# Substitutions in a minibinder against an Actinophytocola anti-sigma factor antagonist

The target is an anti-sigma factor antagonist from Actinophytocola.

Target sequence: MLRIRRRTVTGGVAIVSVAGEIDLVTADTFRDSLSPHLSDPTTTLLVCDLSQVEFLGCIGLSILVDARSALTARGARLSVVANNPAVLRPVTVTGLRDVLRLSPDLPAALDQSTVD

Starting binder: NDDDDDDRKEMARLLLSIVEYVAYMAPKMSKEEAEKYMKDILKRVRKEYKKEKGFEELMKFLKKMFKLILEAMDN

Modelled complex:
């Protein structure tokens, strides 16, 4: 099961909040939730909030990496909210921890100057 | 508390998911890069999960799948 909420905030910020499981069955739904923001030139920051995700399959990681690449190519950014083992463990074992710019909560993700 | 059952389910799903990810990534890298990436993944998985029940059987499965992916890169 995958539940997605999308909203925009002033200043070109889009937030996609995901609950449930991201795996081969739900991957297309997850990818489609990001696509409008990847192609929207007014989006300067896409925040993907995965704090309610119960499983993040590595196909979901590849979707996030591709999304980051697309945004970076036009000078926009991706931030990922992750504070749970279901997201942190797959990111750690695949070596993508620094690539995805993880933040512990939404305020931290919105403050791009604190990214380490 | 079901911590051990949850951890084992998470580990098995993660390992299958890693095979899918590596199969997706392998065409994007050289065989030598894929081999190194696979070795690094195996080390991280061992560090994270070596104490889990059934770890050795799942690790054997992961190594076998990586070998098949490498062979597919040869034809």
């Amino acid at each position: 099961m995958l539940r997605i909420r999308r909203r925009t905030v002033t200043g070109g910020v889009a937030i996609v909040s995901v609950a449930g499981e991201i795996d081969l069955v739900t991957a297309d739904t997850f990818r489609d939730s990001l696509s409008p923001h990847l192609s929207d030139p007014t989006t300067t920051l896409l925040v993907c909030d995965l704090s309610q995700v119960e499983f993040l399959g590595c196909i979901g990681l590849s979707i996030l990496v591709d999304a980051r690449s697309a945004l970076t190519a036009r000078g926009a950014r991706l931030s990922v909210v992750a504070n749970n083992p279901a997201v942190l463990r797959p990111v750690t074992v695949t070596g993508l921890r620094d690539v995805l710019r993880l933040s512990p909560d939404l305020p931290a993700a919105l403050d791009q100057s604190t990214v380490d | 508390n079901d911590d051990d059952d949850d951890d084992r389910k998470e580990m098995a799903r993660l390992l299958l998911s890693i095979v899918e990810y590596v199969a997706y990534m392998a065409p994007k890298m050289s065989k030598e890069e894929a081999e190194k990436y696979m070795k690094d993944i195996l080390k991280r998985v061992r560090k994270e999960y070596k104490k889990e029940k059934g770890f050795e059987e799942l690790m054997k499965f992961l190594k076998k799948m990586f070998k098949l992916i490498l062979e597919a890169m040869d034809n």

Every structure and outcome here comes from computational prediction, and none from a binding experiment.

## E10Q, Y37W, R44I

The starting binder is the first template, the best design so far. Its Y37 and R44, in helix 2, hydrogen-bond to the backbone of target T94 and V93 respectively, while its E10 has no steady partner. What do E10Q, Y37W and R44I do?

Prediction: The candidate is predicted to impair binding and is dropped. It cannot be placed reliably on the target, perhaps because those backbone bonds are disrupted.

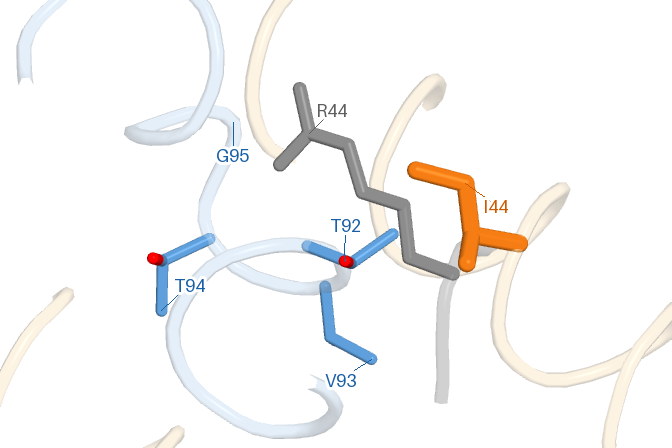
R44I near target V93 and T94, with the old side chain gray, the new one orange and target residues blue. Each close-up shows one of several predicted models, with close polar atoms joined by dashes; the text counts only contacts that most of the models share.

## Y37T, R44H

Can shorter polar residues replace binder Y37 and R44 against the backbone of target T94 and V93?

Prediction: The pair is predicted to be strongly deleterious, with no dependable binding mode. Both can form hydrogen bonds but may lack the reach.

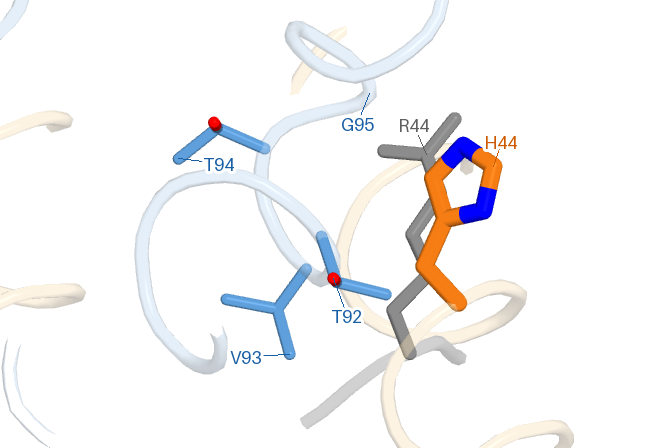
R44H near target V93 and T94.

## L14E

Binder L14, in helix 1, rests against target P90. What happens when it becomes glutamate?

Prediction: L14E is predicted to improve binding greatly and becomes the template. E14 forms a salt bridge with target R89, and binder I18 now meets P90. The likely gain comes from pairing charges while keeping P90 covered.

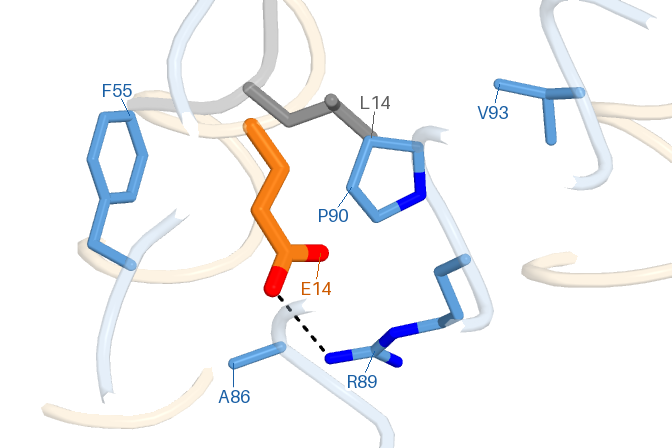
L14E near target R89 and P90.

## Y21F

Binder Y21, in helix 1, lies among target C58, L61, T94 and L96. Does its hydroxyl matter?

Prediction: Y21F is predicted to be neutral, so the template stands. F21 keeps those neighbors and adds target V65, suggesting that the ring does the work in this largely nonpolar patch.

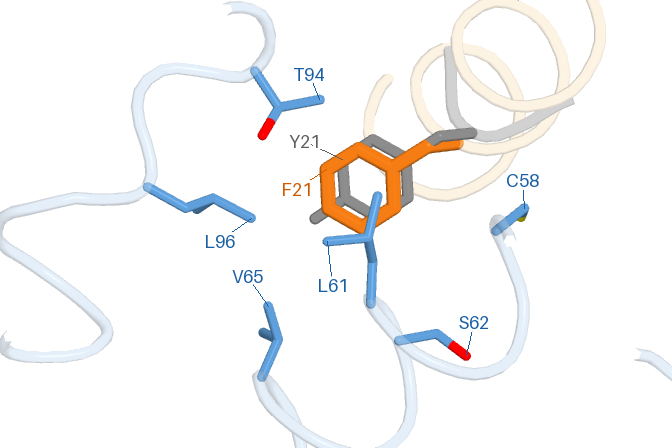
Y21F among target C58, L61, V65, T94 and L96.

## E20D, Y49M

Binder E20 touches target C58, and the binder's loop residue Y49 leans on target R89. How do aspartate and methionine compare?

Prediction: Together they are predicted to impair binding severely and are discarded. Both keep their partners, although binder I18 leaves target P90. The contacts do little to explain so large a decline.

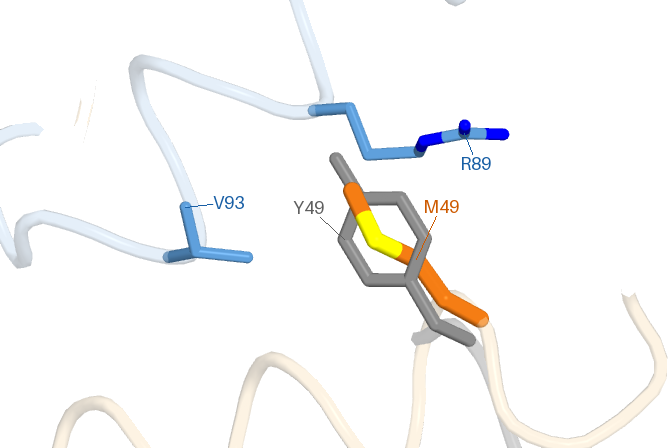
Y49M near target R89 and V93.

## Y24M, E52I

Binder Y24 sits against target S62, and E52, in a binder loop, forms a salt bridge with target R89. What follows from Y24M and E52I?

Prediction: The candidate is predicted to be beneficial and becomes the template. M24 only grazes target C58 and S62, and I52 has no lasting partner, so the contacts leave the gain unexplained.

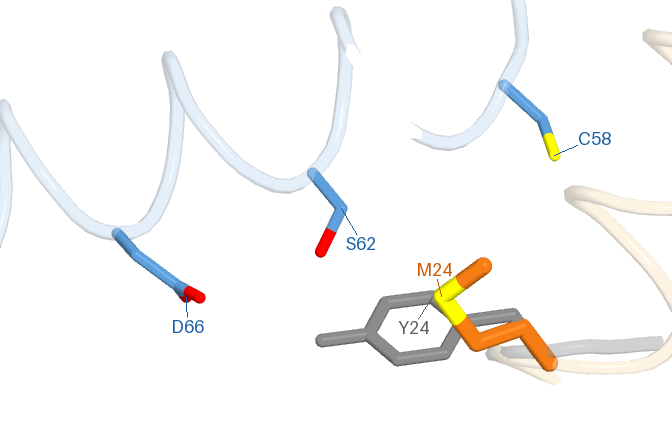
Y24M near target C58, S62 and D66.

## Y21M, Y49E

Binder Y21 covers the patch around target L61, and Y49 meets target R89. Can methionine and glutamate take over?

Prediction: A large impairment of binding is predicted, and the placement becomes uncertain. Although glutamate could in principle pair with R89, losing either ring may cost more.

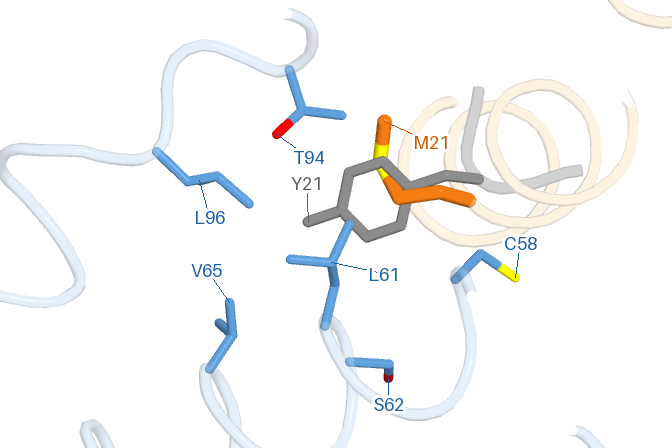
Y21M near target C58, L61, T94 and L96.

## E20I, Y21V, M24Q

Binder E20, Y21 and M24 all lie near target C58, with Y21 extending to L61, T94 and L96. How does this face of helix 1 respond to E20I, Y21V and M24Q?

Prediction: The set is predicted to be highly deleterious, with no well-defined complex. Valine may be too small for the ring's site, though the other substitutions could contribute.

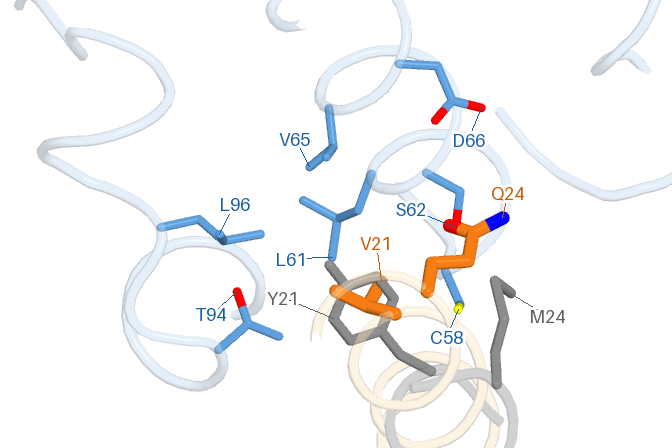
Y21V and M24Q near target C58, L61, S62 and D66.

## E14F, I18Y

Binder E14 contacts target F55 and pairs with R89, while binder I18 touches target P90 and V93. What if both become aromatic?

Prediction: Binding is predicted to be sharply impaired, and no reliable arrangement emerges. Phenylalanine cannot form the salt bridge, and tyrosine may crowd the isoleucine's space.

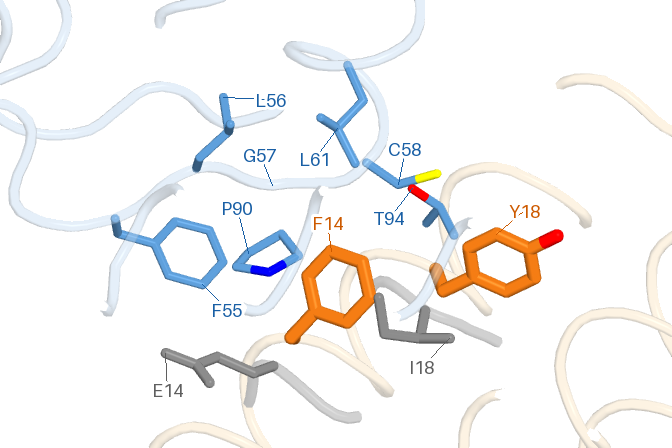
E14F and I18Y near target F55, C58 and P90.

## E20V, Y37V

Binder E20 touches target C58, and Y37 both rests on target T94 and bonds to its backbone. What does valine do at each?

Prediction: This candidate is predicted to be strongly deleterious. V20 still meets C58, but V37 loses T94 and binder Y21 loses target L96, which points tentatively to position 37.

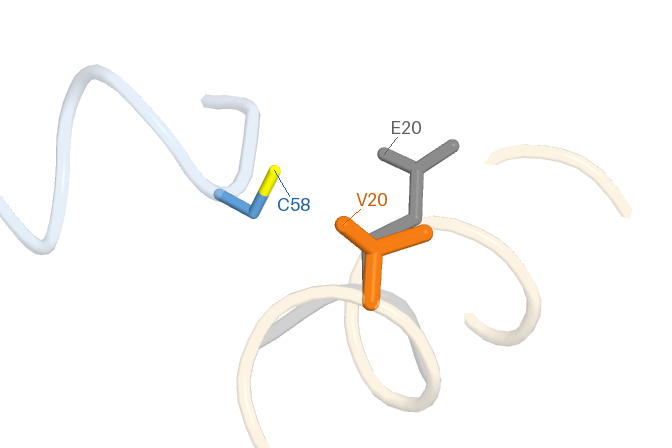
E20V beside target C58.

## I41F, R44L, E48A

Binder I41, R44 and E48 line helix 2 against target V93, with R44 bonding to its backbone and E48 also reaching target T92. How does a more nonpolar lining fare?

Prediction: The substitutions are predicted to impair binding greatly, leaving the binder's position unresolved. Leucine's side chain cannot supply the hydrogen bond, and phenylalanine may be too bulky.

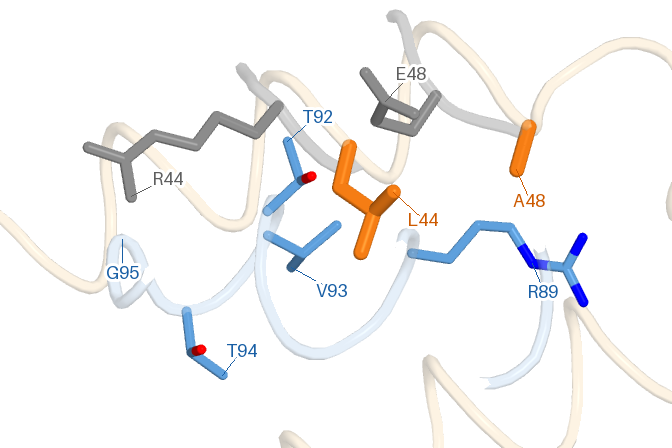
R44L and E48A near target T92 and V93, with the candidate overlaid on the template's pose.

## R44K, Y49E

Binder R44 bonds to the backbone of target V93, and Y49 lies against target R89. What comes of lysine and glutamate here?

Prediction: A strongly deleterious effect is predicted, without a trustworthy placement. Lysine keeps the charge but lacks arginine's flat, branched hydrogen-bonding tip. Y49E could equally be responsible.

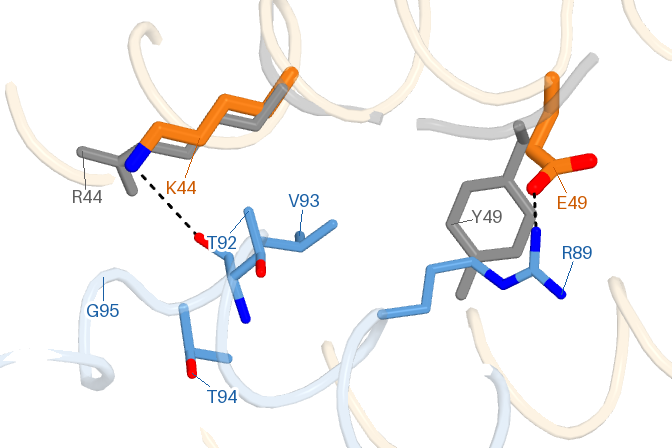
R44K and Y49E near target R89 and V93.

## E10S, E14L

In the template, binder E10 and E14 both form salt bridges with target R89, and E14 also touches target F55. What do serine and leucine do instead?

Prediction: They are predicted to impair binding substantially. S10 has no steady contact, while L14 returns to target P90 and binder I18 leaves it. Losing the charge pairing is the likely cause.

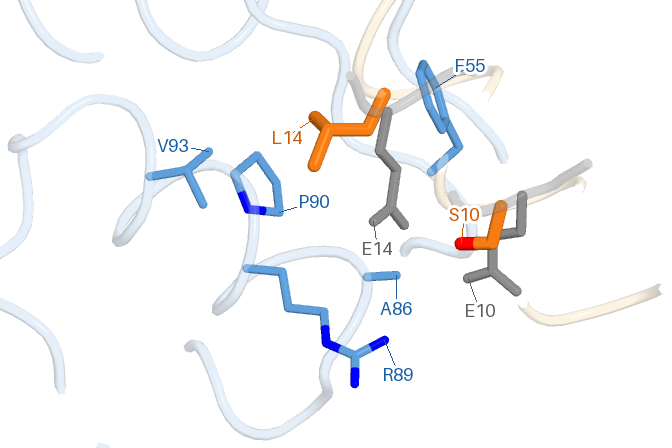
E14L and E10S near target F55, R89 and P90.

## E10K, E48L

Binder E10 pairs with target R89, and E48 lies against target T92 and V93. What is the effect of E10K with E48L?

Prediction: The candidate is predicted to be neutral and is not adopted. K10 loses the bridge, L48 keeps only T92, and binder M11 now touches R89. E10 seems dispensable while E14 remains, unless other changes compensate.

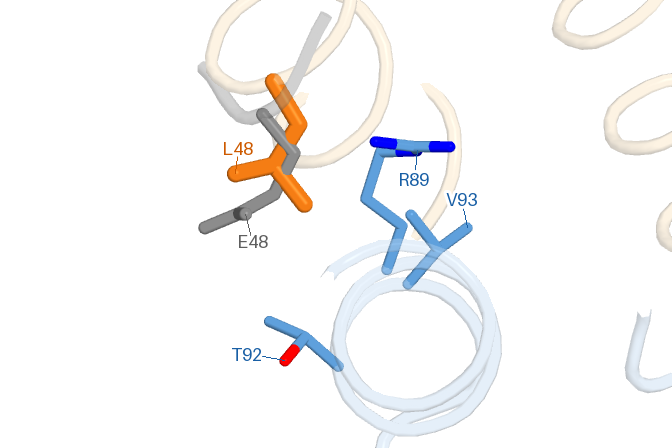
E48L near target R89, T92 and V93.

## Y37Q

Binder Y37 rests on target T94 and hydrogen-bonds to its backbone. Can glutamine do the same?

Prediction: Y37Q is predicted to be deleterious. Q37 makes no steady target contact, suggesting that this position needs tyrosine's reach and rigidity as well as a polar tip.

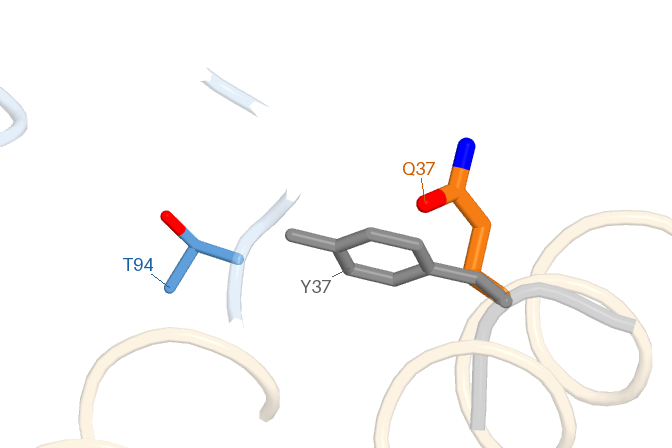
Y37Q near target T94.

## R8A, M24Y, M65K

Binder M24 brushes target C58 and S62, while binder R8 (helix 1) and M65 (helix 3) have no steady target contact. What do R8A, M24Y and M65K bring?

Prediction: They are predicted to improve binding and give the new template. Y24 settles against S62, A8 and K65 remain without partners, and binder I18 leaves target P90. Fuller contact with S62 may help, but the opposite substitution also appeared in an improved candidate, so tyrosine cannot take the credit.

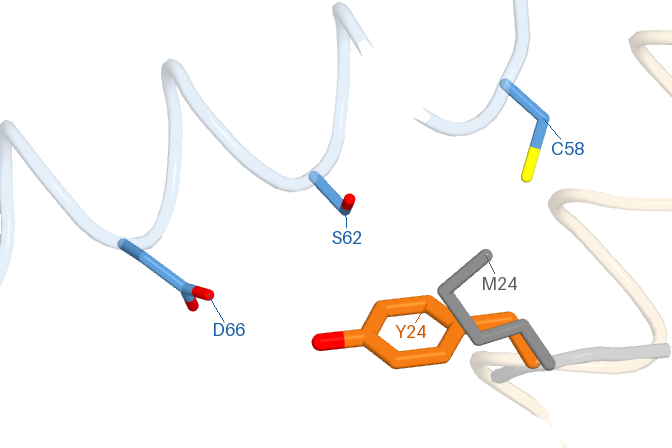
M24Y near target C58, S62 and D66.

## E14K, I41L, E48S

Binder E14 pairs with target R89, and binder I41 and E48 flank target V93. How do E14K, I41L and E48S perform?

Prediction: Severely impaired binding is predicted, with no settled orientation. K14 probably repels R89, and the helix 2 substitutions may also loosen the fit.

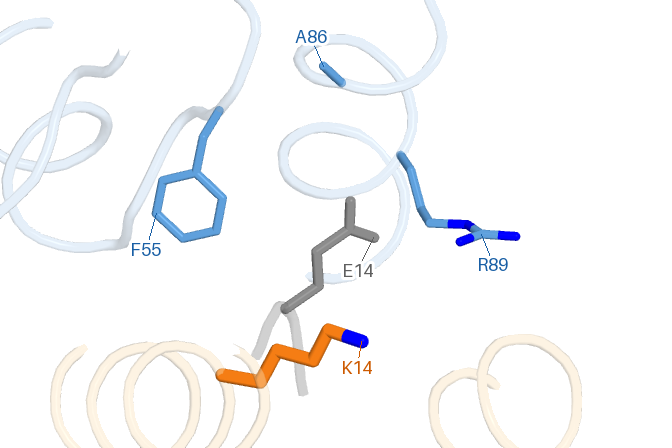
E14K near target F55, A86 and R89.

## Y21F, S30N, L70Y

Binder Y21 contacts target C58, L61, T94 and L96, whereas binder S30 (a loop) and L70 (helix 3) have no steady partners. What happens with Y21F, S30N and L70Y?

Prediction: The combination is predicted to be neutral, and the template stays. F21 keeps the same neighbors, N30 and Y70 gain none, and binder Y24 adds a hydrogen bond to target D66. Again the hydroxyl at 21 appears optional.

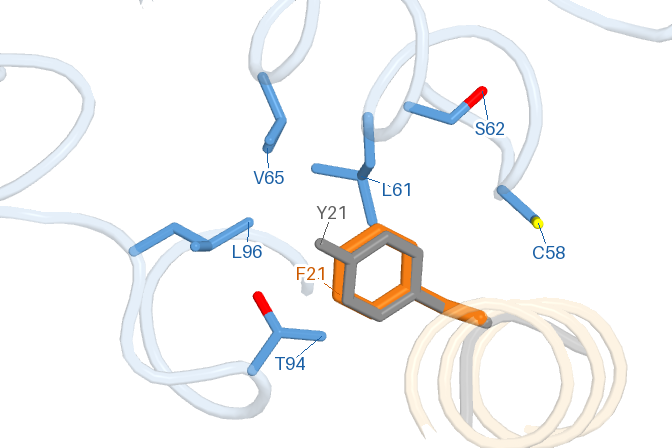
Y21F among target C58, L61, T94 and L96.

## E20G, V45A, R46E

Binder E20 touches target C58, V45 touches target V93, and R46 has no steady partner. What results from E20G, V45A and R46E?

Prediction: This candidate is predicted to impair binding and is set aside. A45 retains V93, but G20 hardly reaches C58. Binder E14 and Y21 lose target F55 and C58 respectively, while binder M11 and S17 gain target R89 and G57. Glycine may destabilize helix 1, though its effect is not isolated.

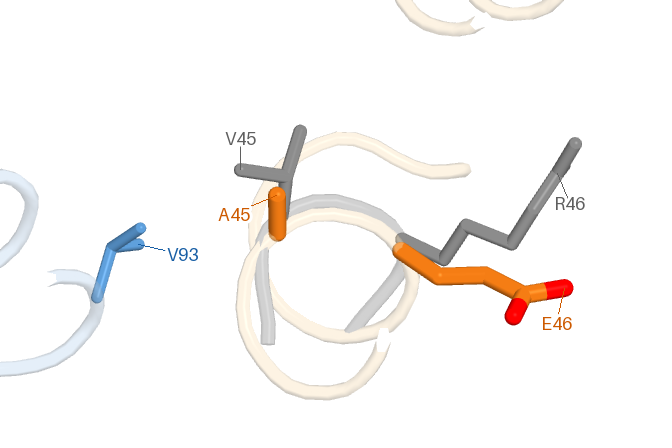
V45A and R46E near target V93.

## The final design and what the target wants

The best design carries R8A, L14E, E52I and M65K, with tyrosine restored at 24. It is predicted to bind far better than the starting binder, through a confidently modelled interface.

Final binder: NDDDDDDAKEMARELLSIVEYVAYMAPKMSKEEAEKYMKDILKRVRKEYKKIKGFEELMKFLKKKFKLILEAMDN

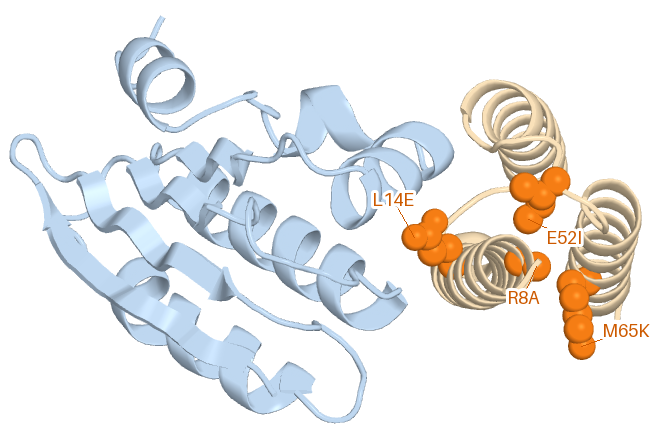
The final complex, with the target pale blue, the binder pale orange and side chains that differ from the start as orange spheres.

On binder helix 1, the predictions favor glutamate at 14, facing target R89, and tyrosine or phenylalanine at 21, against target C58, L61, T94 and L96. Positions 10 and 24 appear more tolerant. Binder R13 bridges to target E21 and D23, and S17 bonds to the backbone of target C58, but neither is tested by substitution.

On helix 2, they favor Y37 and R44, whose long side chains reach the backbone of target T94 and V93. Binder I18, I41 and V45 provide aliphatic cover for V93, and Y49 lies against R89.

The predictions argue against a nonpolar or positive residue at 14, losing the ring at 21, and replacing E20, Y37, R44 or Y49. Of these positions, only 14 and 37 have single substitutions behind the warning, so the rest are less certain.